The binder covered a mixed surface on translation initiation factor IF-3 from Katanobacteria: a hydrophobic patch of phenylalanine, isoleucine, valine and proline side chains, bordered by lysine and arginine. The starting design, an 82-residue helical minibinder, met it mainly with its first and third helices.

Target sequence, possibly one domain of the protein: MIIHRRYNVNHFIKAPEVRLVGEGRNELISTGKALAEAQALGLDLVEVSSNTNPPVCKLIEYKKFLYQQKQKEQKGKVPSTEQKEFRIRPSIGSGDFQVRINRARQFLLKKNPVKITVQFVGREITHVDIGKQKIVEFTKSLADIGHPEGEPNFEPKNKAIWLIIKPN

Starting binder: WDEIEDIVFELLEVAEDLDKQGKTYEDLSEKEKEEVGRKGKRLLELAGDDIEDIYKGMLLLTEKSSLMMEFVNEVYERYLSQ

The two are predicted to dock like this:
């Protein structure tokens, strides 16, 4: 099994020159000189971008660099979220509506966003106010664990309005 | 009500397309204006006394966008009000 190195460090950097960045620096420097500076400081020369020529590198302890990258990935990416859509009509009965609210609560408790969609069919186009009121009631019933993403959106092709509720 | 529903949402699709482009009714081609007019006149013919409730519904659906509401108001003034 070949071990995959996530980032090139020190002598694994094969380019003859690197762009050294960080701590107010942004300069083109020979790889050998950059390596010497890393050794003198007790740090590693880490290739942070291989997409560029010359590669962009940083003087930093490799384990510290990995820790910082792991934190950026967690902040910028939510692990495996699944958005659940709840579709209703303006005329939905109170019992069925409460069932939908209870199910949405379970998704929000698991930190999954939910989408509430009201679809209008036929004469229901004269009852848009009731449909909007259902979205308000849905949001209020879940306000302890979630918050709406802005105002309801209208989608003419689907004959519907919808709102995303994000977990707190 | 099926045909009324279709016409209403077809008109609202036009409103959405204009909103995406930052355009108004006046930016439509003459062919597009003729088609909007045909849909508006047919809607009034089918809806009769319900036209005011349908108009209010269209305003409520488009209230987030001033451009879409402006289009709905233009169609109402030109074709749906007596």
């Amino acid at each position: 099994m070949i071990i995959h190195r996530r980032y090139n460090v020190n002598h694994f950097i094969k380019a003859p020159e690197v762009r050294l960045v960080g701590e107010g620096r942004n300069e083109l420097i020979s790889t050998g000189k950059a390596l010497a500076e890393a050794q003198a400081l007790g740090l590693d020369l880490v290739e942070v971008s291989s997409n560029t020529n010359p590669p962009v590198c940083k003087l930093i302890e490799y384990k510290k660099f990995l820790y910082q990258q792991k934190q950026k990935e967690q902040k910028g990416k939510v692990p495996s979220t699944e958005q659940k859509e709840f579709r209703i009509r303006p005329s939905i009965g109170s019992g069925d509506f409460q069932v939908r609210i209870n199910r949405a609560r379970q998704f929000l408790l698991k930190k999954n966003p939910v989408k509430i969609t009201v679809q209008f069919v036929g004469r229901e186009i004269t009852h848009v106010d009731i449909g909007k009121q259902k979205i308000v009631e849905f949001t209020k019933s879940l306000a302890d664990i979630g918050h709406p993403e802005g105002e309801p959106n209208f989608e003419p092709k689907n004959k519907a309005i919808w709102l995303i509720i994000k977990p707190n | 009500w099926d045909e009324i529903e279709d016409i209403v949402f077809e008109l609202l699709e036009v409103a959405e397309d204009l909103d995406k482009q930052g355009k108004t009714y006046e930016d439509l081609s003459e062919k597009e204006k003729e088609e909007v007019g045909r849909k508006g006149k047919r809607l009034l013919e089918l809806a009769g006394d319900d036209i005011e409730d349908i108009y209010k519904g269209m305003l409520l659906l488009t209230e987030k966008s001033s451009l879409m509401m402006e289009f709905v108001n233009e169609v109402y003034e030109r074709y749906l009000s007596q």

All structures were computed, and every change in binding reflects a model's assessment of the predicted interface, not a measurement. Each variant was made from, and compared with, the best design up to that point, called the template.

## Variant 1: F9W/L12V

Both mutations fell in the binder's first helix. Phe9 had lain against the target's Ile125, Phe154, Pro156 and Lys159, and Leu12 against Phe154 and Pro156. The pair was predicted to be severely damaging and was discarded. The complex could not be modelled reliably. Tryptophan may have crowded the patch, or the shorter valine may have left a gap.

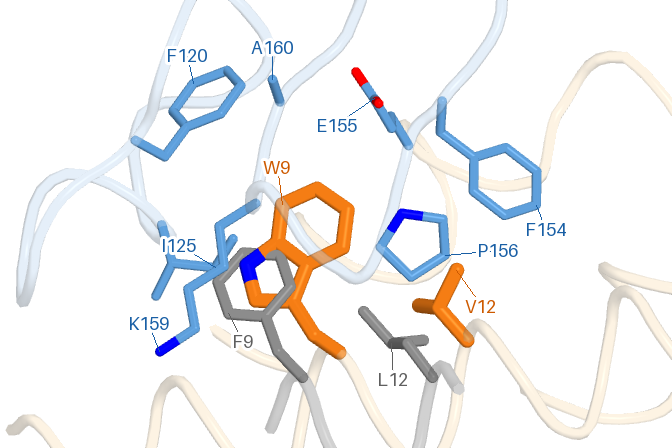
F9W/L12V near target Ile125, Phe154, Pro156 and Lys159, with old side chains gray, new ones orange and target residues blue. Throughout, dashed lines are the polar contacts of just the one model drawn; a bond that most other predictions lack is treated as absent in the text.

## Variant 2: D6G/L61I

Asp6, in the first helix, had formed a salt bridge with target Lys159, while Leu61, in the third, had nestled against target Phe120, Val128 and Phe154. These mutations were predicted to weaken binding greatly, so the template stayed. No dependable arrangement emerged. Glycine removes the charge and loosens helices, and isoleucine branches closer to the backbone than leucine; either could have been responsible.

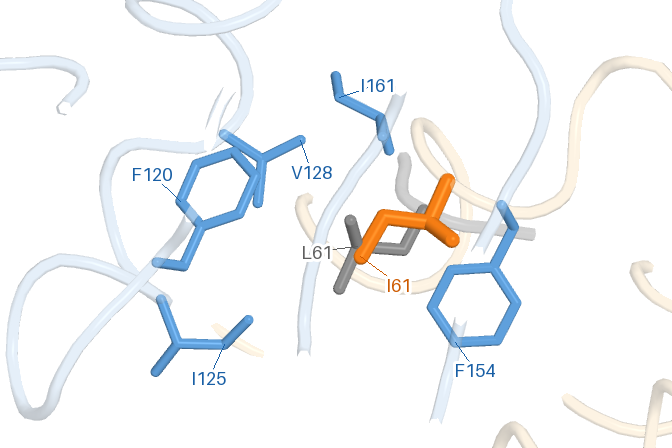
L61I beside target Phe120, Val128 and Phe154.

## Variant 3: Y76F/S81A

Neither Tyr76, in the fourth helix, nor Ser81, in the binder's tail, had kept steady contact with the target. Replacing both was predicted to be beneficial, and this variant became the template. Phe76 now met target Met1, and Ala81 met target Ile3. Elsewhere, binder Asp19 and Asp27 gained salt bridges with target Lys70 and Lys63, respectively. Each mutation removed a hydroxyl, which plausibly suited the target's hydrophobic N-terminus, although their contributions could not be separated.

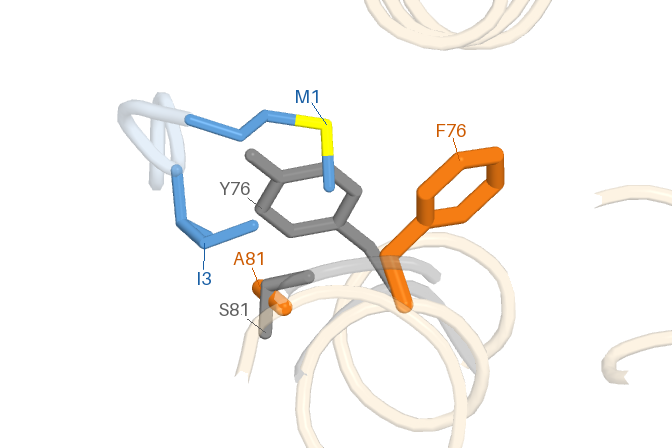
Y76F/S81A near target Met1 and Ile3, with the old binder laid onto the new pose.

## Variant 4: E16Y/S66P

Glu16, in the first helix, had touched target Pro156, and Ser66, in the fourth, had hydrogen-bonded to target Arg6 and Glu73. The combination was predicted to be neutral and was not kept. Tyr16 still touched Pro156, while Pro66 rested against target Arg6 and Leu66 without the hydrogen bonds. Binder Glu70 also lost its bond to target Tyr62. New packing may have offset the lost polar contacts.

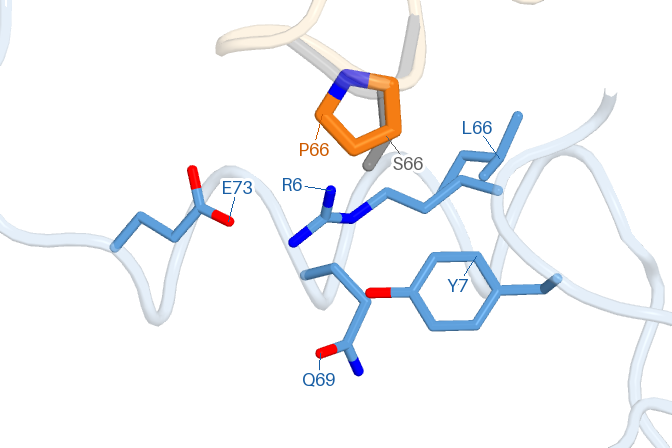
S66P among target Arg6, Leu66 and Glu73.

## Variant 5: E5M/E52A

Glu5, in the first helix, had lain along target Val121 and Gly122, hydrogen-bonding to the Gly122 backbone and pairing with target Lys159. Glu52, in the third, had touched target Met1. The variant was predicted to be harmful and was set aside. Met5 reached target Phe120 and Ile125 but made neither polar interaction, and Ala52 only grazed Met1. Binder Leu61 also lost touch with Phe120. Added hydrophobic contact apparently did not repay these losses.

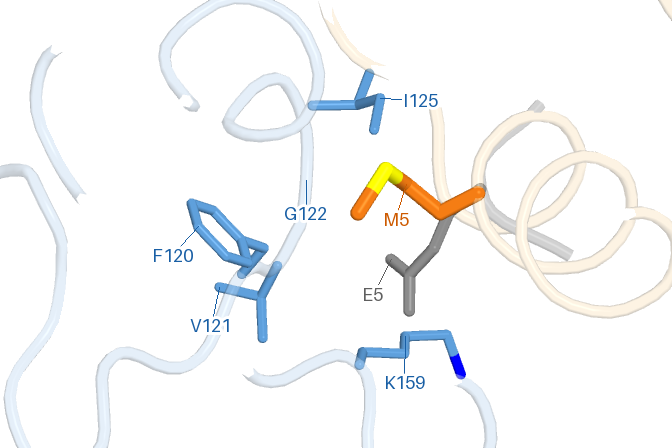
E5M beside target Phe120, Val121, Gly122, Ile125 and Lys159.

## Variant 6: Y55E/A81D

Tyr55, in the third helix, had covered target Met1 and Ile3 and hydrogen-bonded to the backbone of target His4; Ala81 had also touched Ile3. Making both acidic was predicted to be highly deleterious, leaving the template unchanged. Neither new residue held a contact, the binder shifted, and its salt bridges to target Lys63 and Lys70 disappeared. Carboxylates are costly to remove from water and were probably poor partners for this hydrophobic segment.

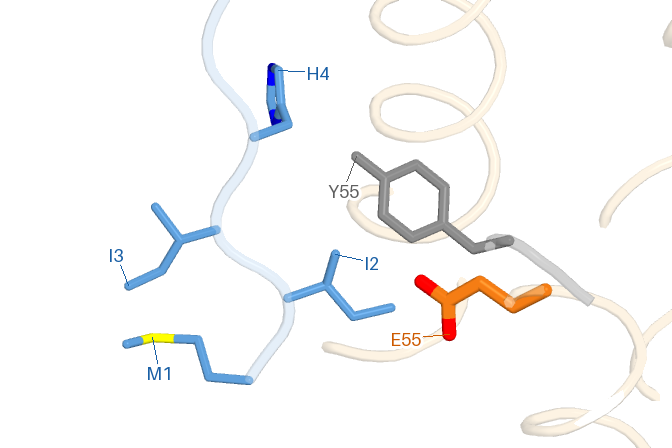
Y55E near target Met1, Ile3 and His4.

## Variant 7: L61Q/N73G

Leu61 had sat against target Phe120, Val128 and Phe154, and Asn73, in the fourth helix, against target Ile3 and Arg5. Together the mutations were predicted to weaken binding sharply and were rejected. The binder's placement became uncertain. Glutamine may have brought an unsatisfied amide into the hydrophobic patch, while glycine removed a contacting side chain and could have destabilized its helix.

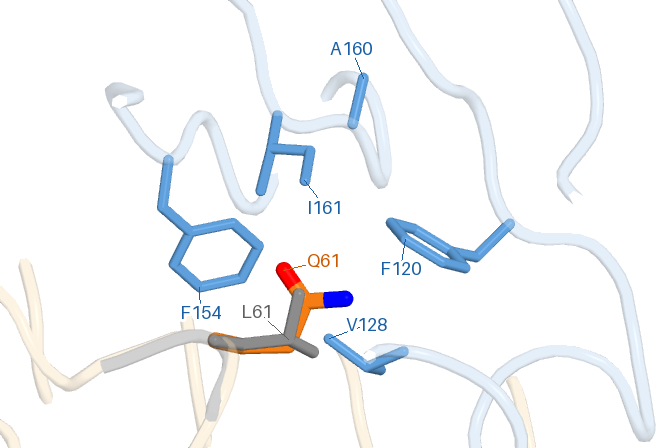
L61Q near target Phe120, Val128 and Phe154, with the variant laid onto the earlier design's pose.

## Variant 8: I4L

Ile4, in the first helix, had only brushed target Ile125. Exchanging it for its isomer was predicted to be deleterious, so isoleucine remained. Leu4 made no lasting contact, and binder Trp1 lost its contact with target Thr126. The side chain's shape may have helped position Trp1, a reminder that a marginal residue can matter through its neighbours.

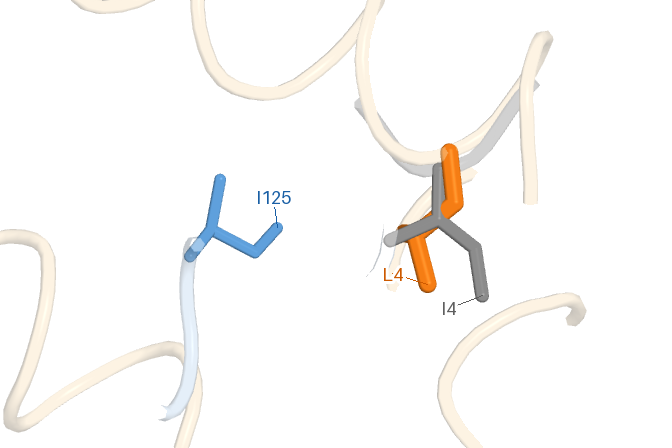
I4L beside target Ile125.

## Variant 9: D53N

Asp53, in the third helix, had rested against target Thr126. Converting its acid to an amide was predicted to be harmful, and the mutation was dropped. Asn53 touched the same threonine, so the contacts did not explain the result. The negative charge may have been useful near basic residues such as target Arg123.

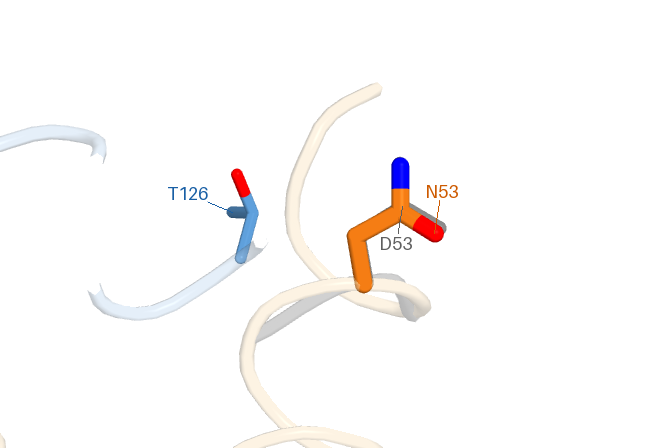
D53N beside target Thr126, with the old binder laid onto the new pose.

## Variant 10: K20R/E63P

Lys20, in the first helix, had scarcely reached target Lys70. Glu63, in the loop after the third helix, had formed a salt bridge with target Lys132 and a backbone hydrogen bond with target Arg6. The prediction was for a severely damaging effect, and the template stood. No reliable complex was obtained. Proline removes the charge and constrains the backbone, making it the likelier cause, but the arginine was not tested separately.

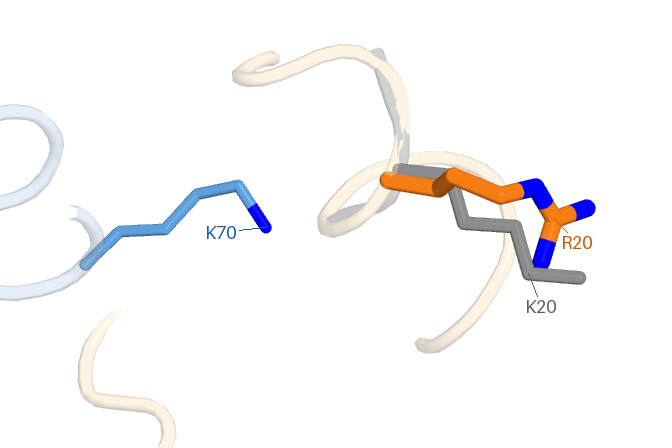
K20R near target Lys70, with the variant laid onto the earlier design's pose.

## Variant 11: E77T

Glu77, in the fourth helix, had paired with target Arg5. Threonine was predicted to be tolerated but offered no advantage and was not adopted. Thr77 had no steady partner, and binder Leu60 lost its backbone hydrogen bond to target Lys132. The salt bridge seemed dispensable, perhaps because water competes well for exposed charges.

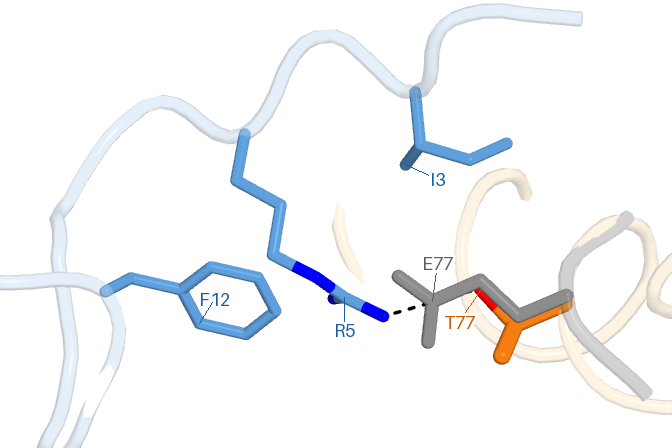
E77T near target Ile3, Arg5 and Phe12.

## Variant 12: E13I/E16Y

On successive turns of the first helix, Glu13 had touched target Pro156 and Lys157, and Glu16 had touched Pro156. This pair was predicted to be advantageous and became the template. Ile13 and Tyr16 kept the same partners, suggesting that less polar side chains better matched the proline ring and lysine's hydrocarbon stem. E16Y had also appeared in the neutral Variant 4, but never alone, so the credit could not be divided.

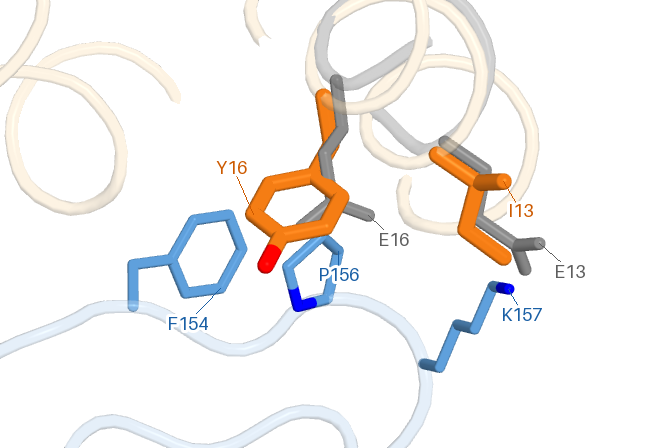
E13I/E16Y beside target Phe154, Pro156 and Lys157.

## Variant 13: E5N

Glu5 had bridged to target Lys159 and hydrogen-bonded to the backbone of target Gly122. Asparagine was predicted to strengthen binding and was carried into the new template. Asn5 kept the Gly122 bond, added one to the backbone of target Phe120, and replaced the salt bridge with a hydrogen bond to Lys159. Elsewhere, binder Thr24 gained contact with target Lys63, and binder Lys64 lost a bond to target Asn153. A short amide, able to donate and accept hydrogen bonds, probably fitted this exposed backbone better than glutamate or the earlier methionine.

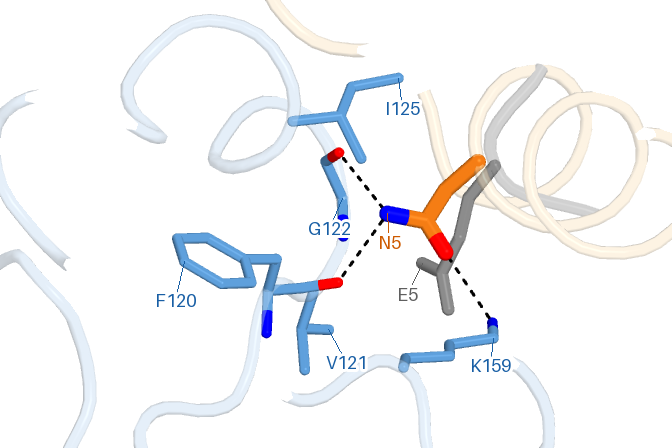
E5N beside target Phe120, Val121, Gly122 and Lys159.

## Variant 14: N5F/L61W

Asn5 had bonded to the target's Phe120 and Gly122 backbone and to Lys159, while Leu61 had contacted target Phe120, Val128 and Phe154. Introducing two aromatics was predicted to be very harmful, and neither was retained. The model found no convincing binding position. Phenylalanine cannot make asparagine's hydrogen bonds, and tryptophan may have been too large for leucine's space.

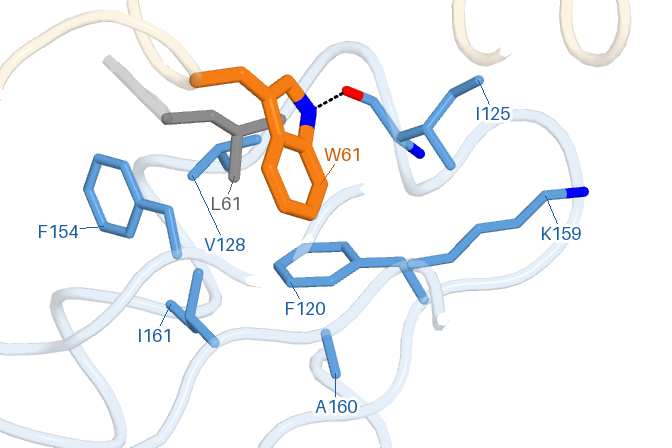
L61W among target Phe120, Ile125, Val128 and Phe154.

## Variant 15: D6L/S66A

Asp6 had paired with target Lys159, and Ser66 had hydrogen-bonded to target Arg6 and Glu73. The variant was predicted to weaken binding and went no further. Leu6 found no stable partner, and Ala66 merely touched Arg6, although binder Asp19 and Met69 gained packing against target Lys70 and Arg6, respectively. Because the serine's bonds had also been lost in the neutral Variant 4, suspicion fell on the missing salt bridge, though proline may have compensated where alanine could not.

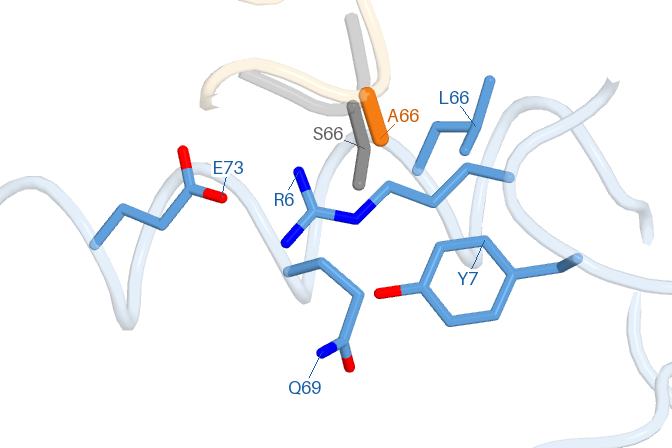
S66A near target Arg6, Leu66 and Glu73.

## Variant 16: F9R

Phe9 had been surrounded by target Phe120, Ile125, Phe154, Pro156 and Lys159. This single mutation was predicted to be profoundly deleterious, and phenylalanine stayed. The complex could no longer be placed with confidence. Arginine presumably lost the ring's close fit while forcing a positive charge into a hydrophobic site beside a lysine.

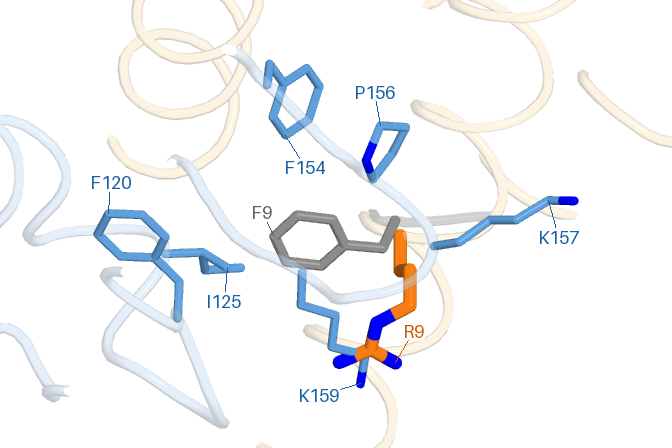
F9R near target Phe120, Ile125, Phe154, Pro156 and Lys159, with the variant laid onto the earlier design's pose.

## Variant 17: D2W/L60Q

Asp2, near the binder's N-terminus, had skimmed target Gly122. Leu60, in the third helix, had touched target Val128 and Asp129 and bonded through its backbone to target Lys132. The pair was predicted to be damaging and was not taken forward. Trp2 made no persistent contact; Gln60 kept Val128 and the backbone bond but lost Asp129. Binder Lys64 also lost a bond to the backbone of target Pro152. Poorer packing at position 60 was a plausible cause, though an effect of Trp2 could not be excluded.

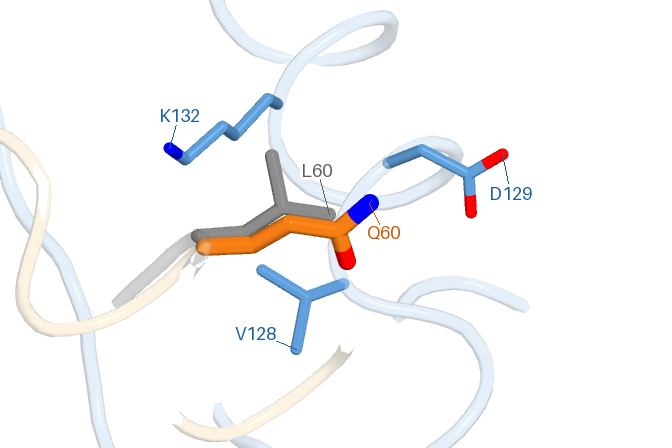
L60Q beside target Val128, Asp129 and Lys132.

## The final design and the target's preferences

The best design was Variant 13, carrying E5N/E13I/E16Y/Y76F/S81A. It had a confidently modelled interface and was predicted to bind far better than the starting design.

Final binder: WDEINDIVFELLIVAYDLDKQGKTYEDLSEKEKEEVGRKGKRLLELAGDDIEDIYKGMLLLTEKSSLMMEFVNEVFERYLAQ

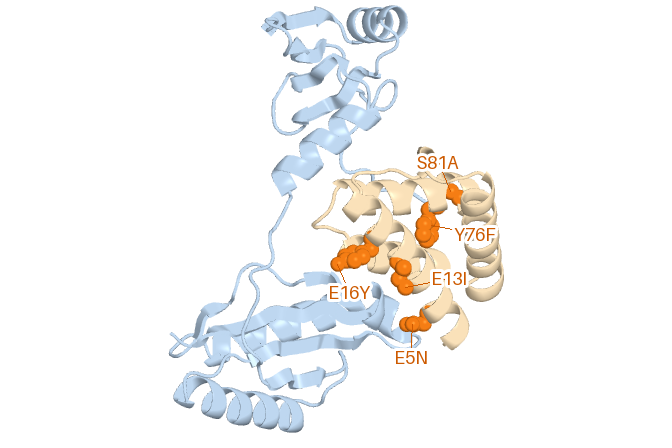
The final complex, with the target pale blue, the binder pale orange and side chains that differ from the start as orange spheres.

The predictions favored a closely fitted hydrophobic centre, with binder Phe9 and Leu61, flanked by Leu12 and Leu60, covering the target patch around Phe120, Ile125, Val128 and Phe154. The evidence was most direct for Phe9, since the others were changed only in pairs. Beside this centre, they favored a short amide at binder position 5 for the target's exposed backbone, and isoleucine and tyrosine together at 13 and 16 against target Pro156. The target's N-terminus appeared to suit aromatic or nonpolar partners, namely binder Tyr55 and the pair Phe76 and Ala81.

Around the rim, the predictions favored keeping binder Ile4 and Asp53 and, less certainly, Asp6 and Glu63 opposite target Lys159 and Lys132; Glu77 was replaceable. They argued against charge or extra bulk in the hydrophobic centre, acids facing target Met1 and Ile3, and hydrophobic replacements for the hydrogen bonds at binder position 5.